User: What surface does this antibody Fv cover on its target, a DUF427 domain-containing protein from Rhodospirillales?

Model: It covers mostly loops and adjoining strands, a patch that mixes aromatic and acidic side chains. Every structure and binding effect here is a computed prediction, not a measurement.

User: The target sequence is: MGNTNSNSGPGYAKHPDHKVIVERHPGRHRIVINGEVVADSSDTLLMNESGYERVHYFPCKDVRMDMMPSNTHHTFCPFKGEASYWDFDASGGLVENAAWGYLEPFDEVSELKGFVAFDTEKIDEIIFG

The starting design, with each chain numbered sequentially, is: VH: EVQLVESGGGLVQPGGSLRLSCAASGLNVAHAQLRWVRQAPGKGLEWVSLISTSGEIYYADSVKGRFIISRHNSKNILYLQMNSLRAEDTAVYFCARVHNHPYTVVWGQGTAVTVSA VL: DIQLTQSPSFLSASVGDRVTITCRASQGIIIGLAWYQQKPGRAPKLLIYAAFLLASGVPSRFSGSGSGTVFTLTISSLQPEDFATYYCQQYNSYPLTFGQGTKLEIK

The predicted pose of the binder on its target:
Amino acid sequence: MGNTNSNSGPGYAKHPDHKVIVERHPGRHRIVINGEVVADSSDTLLMNESGYERVHYFPCKDVRMDMMPSNTHHTFCPFKGEASYWDFDASGGLVENAAWGYLEPFDEVSELKGFVAFDTEKIDEIIFG
Amino acid sequence: EVQLVESGGGLVQPGGSLRLSCAASGLNVAHAQLRWVRQAPGKGLEWVSLISTSGEIYYADSVKGRFIISRHNSKNILYLQMNSLRAEDTAVYFCARVHNHPYTVVWGQGTAVTVSA
Amino acid sequence: DIQLTQSPSFLSASVGDRVTITCRASQGIIIGLAWYQQKPGRAPKLLIYAAFLLASGVPSRFSGSGSGTVFTLTISSLQPEDFATYYCQQYNSYPLTFGQGTKLEIK
């Protein structure tokens, strides 16, 4: 196989036509939770995965990770890897599992390393500009 | 905990109108993927309409131009406005929320619509 | 539109049996296929998503497989609570479509 010394997703063996495409998302984007700007970046990524809505990823350097304790929740995707989760902890109260990210993503989505995405149902708004 | 509760079903004459409501708790309707799915008596499931997390709206061909999906963000309610109703629109109508990470689907209990002269 | 055709339409089996239900798509579906269980008078319940991934809280006796145009749902050891109608549903492209259903009766 062409994956010696690699971290290829096991799902591609059964579904080699599955596509996960990660591209630079132009422009400045900000995430607001409970009235606070938790992310502000011009270096975000947009992930497009077959059969799913697009997902917006923010580089951790541009995210208030100081307000986002990690938790013990994990999920597994056979195409992307093991997702870790973060809460958002601020004066407005705890928002559980506000964000997720892949600490060691599979090779097919290696661009996601060092990025987190936000659960859209738990944000107040995304501000463009 | 996420819950969805439909209401607004009832008996209506052909050509009439009816608005269904789906009250949500435990999620923000403004940025959720929400669907309407119906099931005629003794029949299978039929997708009706969807509003995406980004607000894109899609309809089944059988309801295009007659049904309008919308939401009221501050009340946290999803609506389905049904106009020009036909006998074949008779069904139990379910709202559903699809969450992508992790993938889950939550359904309401449904509300019955009968279109009969 | 992508038509989904399930087989069989009706199935009768005993507790402990292995049951397989097939869903055939009129066009290729990459991974956007789900299986639902529905009991009379109830809303559907998600069993399988992405063709083969087990939904949270669903017993491991349920499994999904397949790709392209042919997909299967398998119950490895049928239990009394598995009496229901089963639907496949594609979410690969709009309009979203369901199979016509498979009614499973327990002997």

The first step is light Y91S in CDR-L3, where tyrosine rests on target G51. How would it fare against the starting design?

Model: It is predicted to bind better and becomes the parent sequence, the one later steps build on. Serine hydrogen-bonds to the target G51 backbone, and light I31 gains contact with target Y52. The new bond may help, though contacts shift in the heavy chain too.

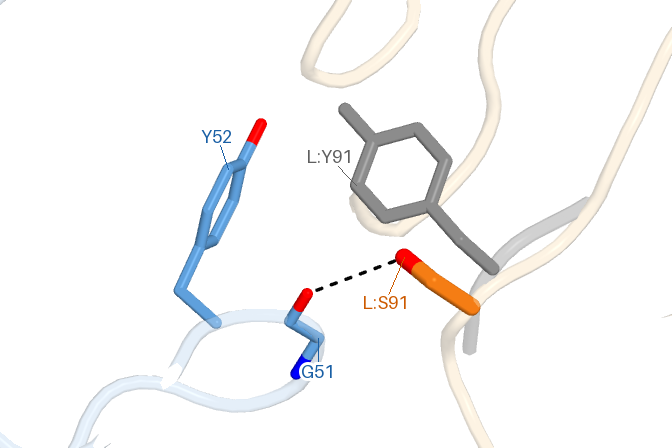
Light Y91S near target G51 and Y52, with the old side chain gray, the new one orange and target residues blue. Dashes in these pictures mark polar contacts in a single prediction; the discussion ignores those that don't recur across predictions.

User: Light A50 in CDR-L2 touches target Y52 and hydrogen-bonds to it through its backbone. Is light A50V a stronger binder?

Model: No, it is predicted to be far weaker. Valine still touches target Y52, but the backbone bond disappears, as does one between light N92 and target S50. The branched side chain probably disturbs a close fit.

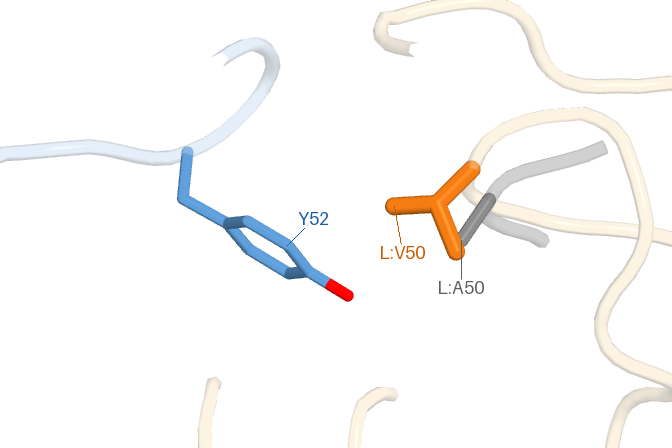
Light A50V beside target Y52.

User: Heavy T53 in CDR-H2 lies against target E53, bonding through both backbone and side chain. Is heavy T53H stronger or weaker?

Model: Weaker, by prediction. Histidine keeps those interactions and adds a hydrogen bond to the target R54 backbone, so the contacts don't explain the decline.

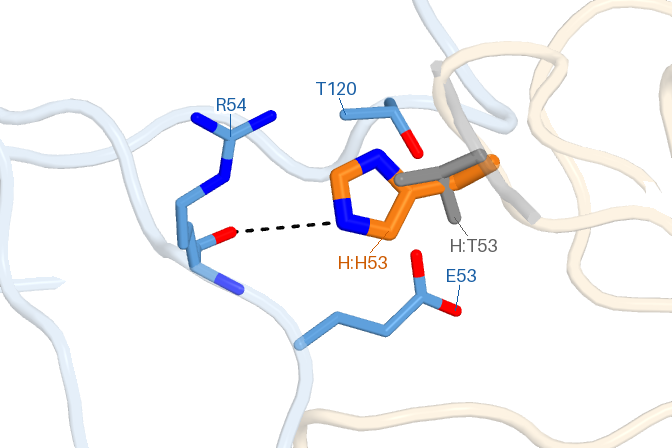
Heavy T53H with target E53, R54 and T120.

User: Light Y49, a framework residue, only grazes target Y52. Does light Y49M lose affinity?

Model: Yes, a loss is predicted. Methionine makes no lasting target contact, and light N92 loses its bond to target S50. The tyrosine ring may support neighbouring binding loops.

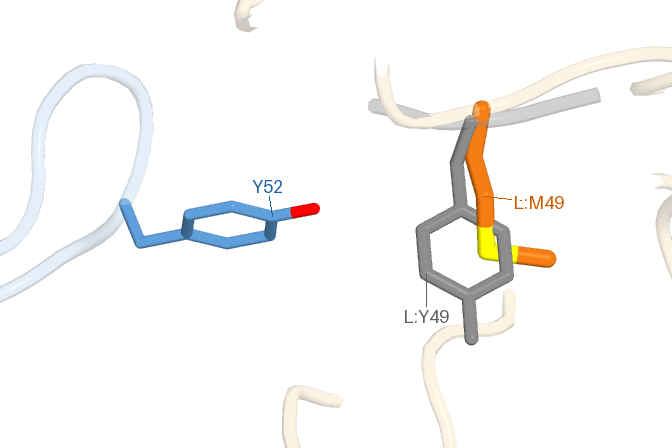
Light Y49M near target Y52.

User: Light I31 in CDR-L1 nestles among target H15, H18, Y52 and F79. How would light I31T fare?

Model: Likely on par in predicted binding, so the parent sequence stays. Threonine still touches target H15 and hydrogen-bonds to H18, perhaps offsetting the lost contact with Y52 and F79.

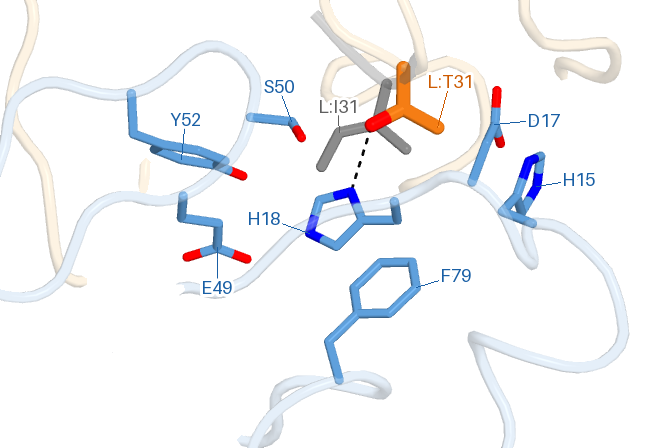
Light I31T with target H15, H18, Y52 and F79.

User: Heavy H31 in CDR-H1 touches target T120 and I123, and hydrogen-bonds to T120 and the D124 backbone. Is heavy H31R stronger?

Model: No, it is expected to bind about as well and is not kept. Arginine preserves those contacts and bonds to the target I123 backbone, while heavy N28 loses its bond there. This looks like an even trade.

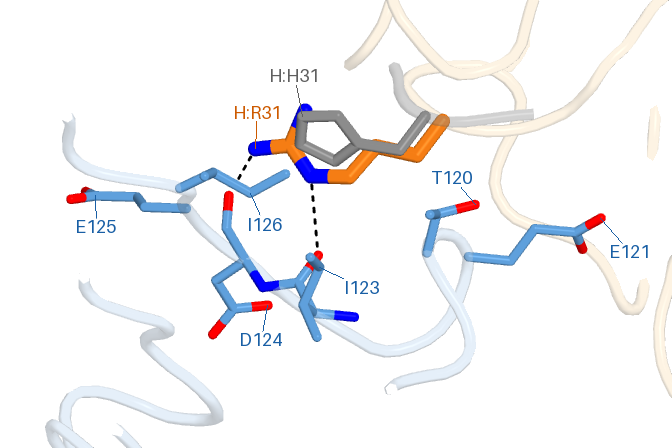
Heavy H31R with target T120, I123 and D124.

User: Heavy Q33 in CDR-H1 lies against target E53 and hydrogen-bonds to it. Stronger or weaker with heavy Q33G?

Model: The prediction is weaker. Glycine hardly reaches target E53, and removing the side chain probably costs both a polar partner and a snug fit.

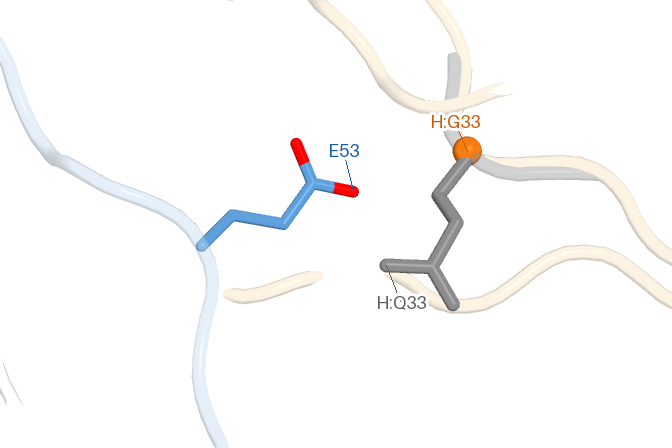
Heavy Q33G near target E53.

User: Heavy H101 in CDR-H3 rests on target Y85 and W100 and hydrogen-bonds to W100 and Y102. Does heavy H101L lose affinity?

Model: Yes, the predicted loss is large. Leucine retains only contact with target W100, and heavy N28 and H31 lose bonds to the target backbone. This aromatic patch seems to prefer a ring that can also hydrogen-bond.

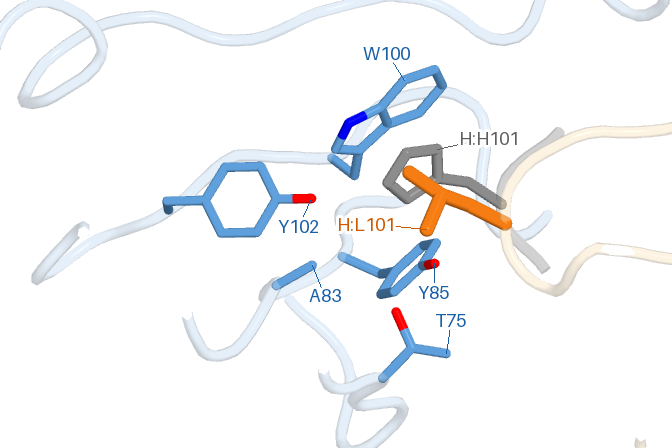
Heavy H101L with target Y85, W100 and Y102.

User: Back at heavy Q33, the glutamine bonded to target E53, how would heavy Q33H fare?

Model: Likely worse in predicted binding. Histidine still touches and bonds to target E53, although heavy H31 loses contact with target I123. Together with the glycine result, this suggests that glutamine's reach and flexibility matter beyond the bond itself.

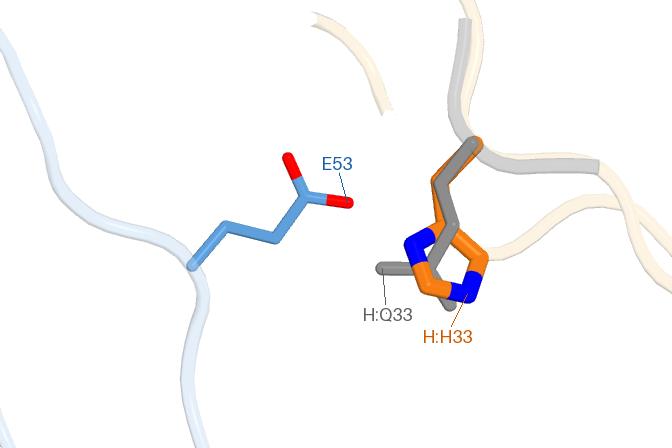
Heavy Q33H beside target E53.

User: Light I31 still sits among target H15, H18, Y52 and F79. Is light I31Y stronger?

Model: No, it is predicted to be far weaker. Tyrosine touches only target H18 and S50, and light A50 loses its backbone bond to target Y52. Since threonine is tolerated, the ring's bulk is the likely problem.

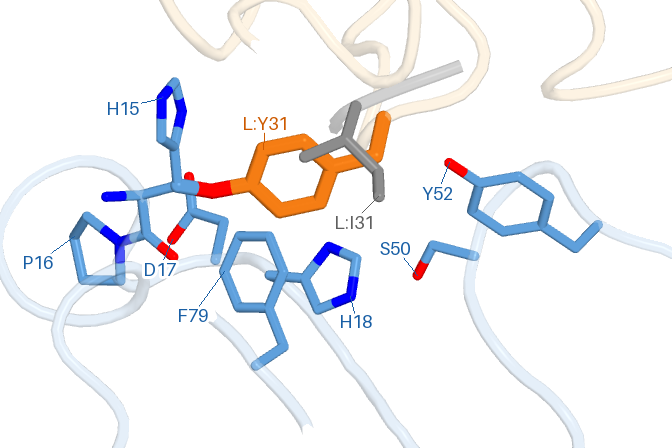
Light I31Y with target H15, H18, S50, Y52 and F79.

User: Heavy N100 in CDR-H3 just brushes target V55 and W100. Stronger or weaker with heavy N100Q?

Model: Stronger, by prediction, and it joins light Y91S in the parent sequence. Glutamine settles against target E53, while heavy Q33 loses close contact there and heavy H101 trades its bond to target W100 for one to Y85. The extra methylene plausibly helps the side chain reach the surface.

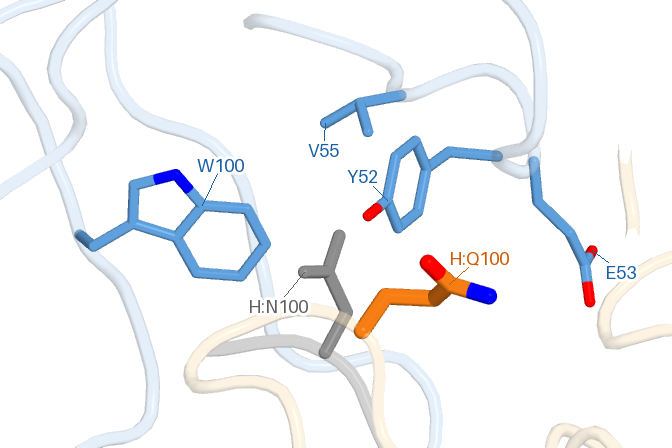
Heavy N100Q with target E53, V55 and W100.

User: Light A50 makes its backbone bond to target Y52. Does light A50I lose affinity?

Model: Yes, it is predicted to. Isoleucine touches target Y52 and F79 but, like valine, forfeits the backbone bond. Added hydrophobic contact apparently cannot replace the close approach that alanine allows.

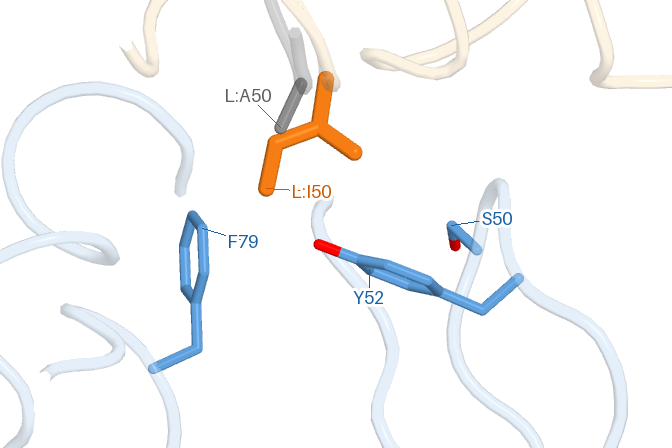
Light A50I with target S50, Y52 and F79.

User: Heavy E56 in CDR-H2 forms a salt bridge with target R54. How would heavy E56Y fare?

Model: Its predicted binding is worse. Tyrosine finds no steady target partner, so the lost charge pair is the likely cause.

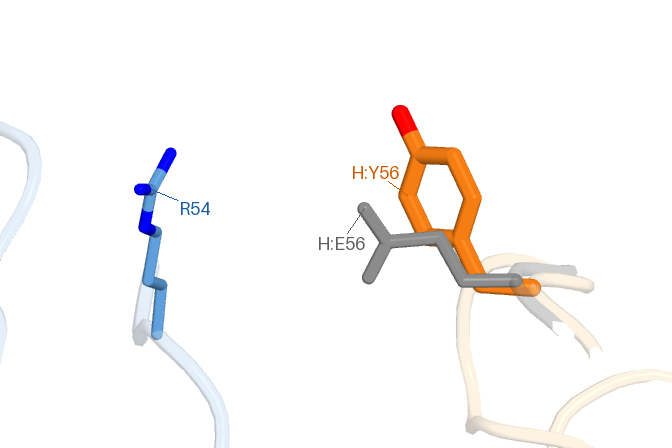
Heavy E56Y near target R54.

User: Heavy S54 in CDR-H2 only skims target E53 and R54. Is heavy S54L stronger?

Model: No, predicted binding is about the same, and serine stays. Leucine skims those residues plus target I126, probably too loosely to matter.

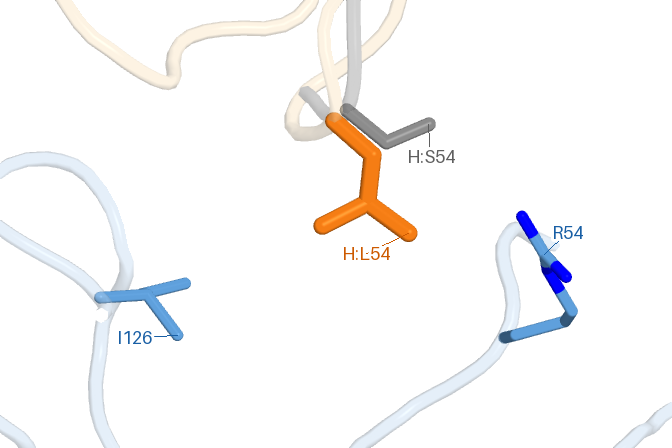
Heavy S54L near target R54 and I126.

User: Heavy P102 in CDR-H3 rests against target Y85. Stronger or weaker with heavy P102T?

Model: The prediction is stronger, and it enters the parent sequence. Threonine itself only grazes target Y85. However, heavy Q100 gains contact with target W100, heavy Q33 with E53 and heavy H31 with I126, while heavy H101 loses its bond to target Y102. Removing proline's constraint may let the loop settle better.

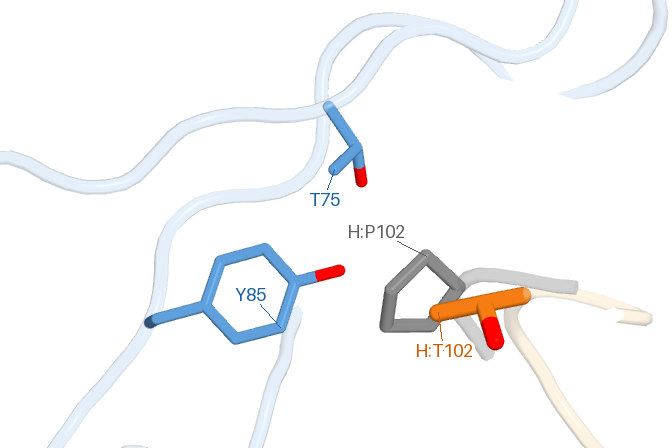
Heavy P102T with target T75 and Y85.

User: Light I30 in CDR-L1 lies against target D17 and H18. Does light I30R lose affinity?

Model: No, predicted affinity is preserved, but the substitution is not kept. Arginine touches only target D17 and forms no salt bridge, so the opposite charge seems to add little.

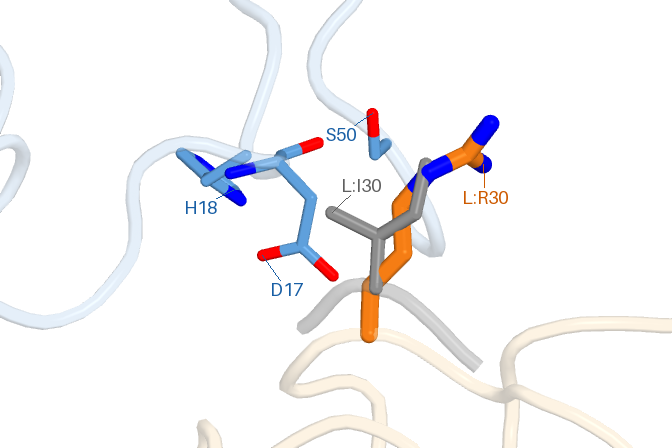
Light I30R with target D17, H18 and S50.

User: Light S91 touches target G51 and bonds to its backbone. How would the reversal, light S91Y, fare?

Model: Likely on par in predicted binding, so serine stays. Tyrosine touches target G51 without the bond, and heavy Q100 shifts from target W100 and T120 toward E53. Serine's earlier advantage may therefore depend on the surrounding sequence.

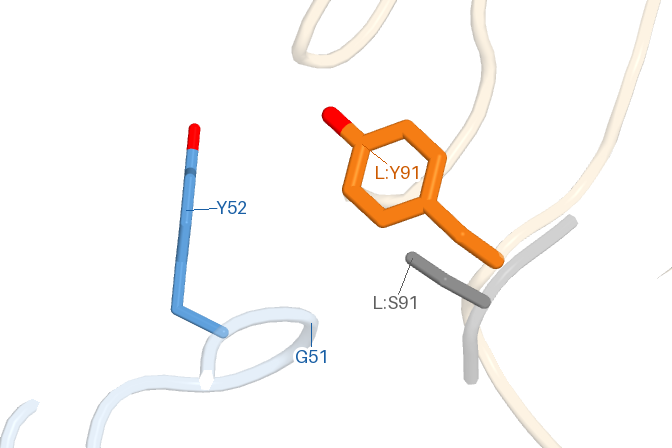
Light S91Y near target G51 and Y52.

User: Which design comes out best overall?

Model: The one carrying light Y91S, heavy N100Q and heavy P102T. It is predicted to bind far better than the starting design, with a confidently modelled interface.

Its sequence is: VH: EVQLVESGGGLVQPGGSLRLSCAASGLNVAHAQLRWVRQAPGKGLEWVSLISTSGEIYYADSVKGRFIISRHNSKNILYLQMNSLRAEDTAVYFCARVHQHTYTVVWGQGTAVTVSA VL: DIQLTQSPSFLSASVGDRVTITCRASQGIIIGLAWYQQKPGRAPKLLIYAAFLLASGVPSRFSGSGSGTVFTLTISSLQPEDFATYYCQQSNSYPLTFGQGTKLEIK

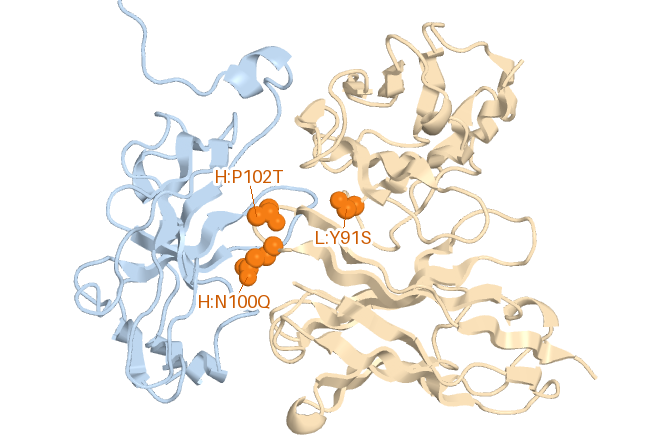
The final complex, with the target pale blue, the binder pale orange and side chains that differ from the start as orange spheres.

User: What does this target want from a binder?

Model: The predictions favor polar partners for its charged residues: heavy Q33 and T53 at target E53, and acidic heavy E56 at target R54. Heavy R97 pairs with target E121 and heavy H99 with D119, though neither is varied here. In CDR-H3, they favor histidine at heavy 101 against target Y85 and W100, glutamine at heavy 100, which ends up against target W100 and T120, and threonine over proline at heavy 102.

On the light chain, they favor tyrosine at 49, alanine at 50 with its backbone bonded to target Y52, and a compact isoleucine or threonine at 31. Serine at light 91 is a less certain preference, while light 30, heavy 31 and heavy 54 tolerate the substitutions tried.

They argue against branched side chains at light 50, a bulky ring at light 31, histidine at heavy 33 or 53, and losing the polar groups at heavy 33, 56 or 101.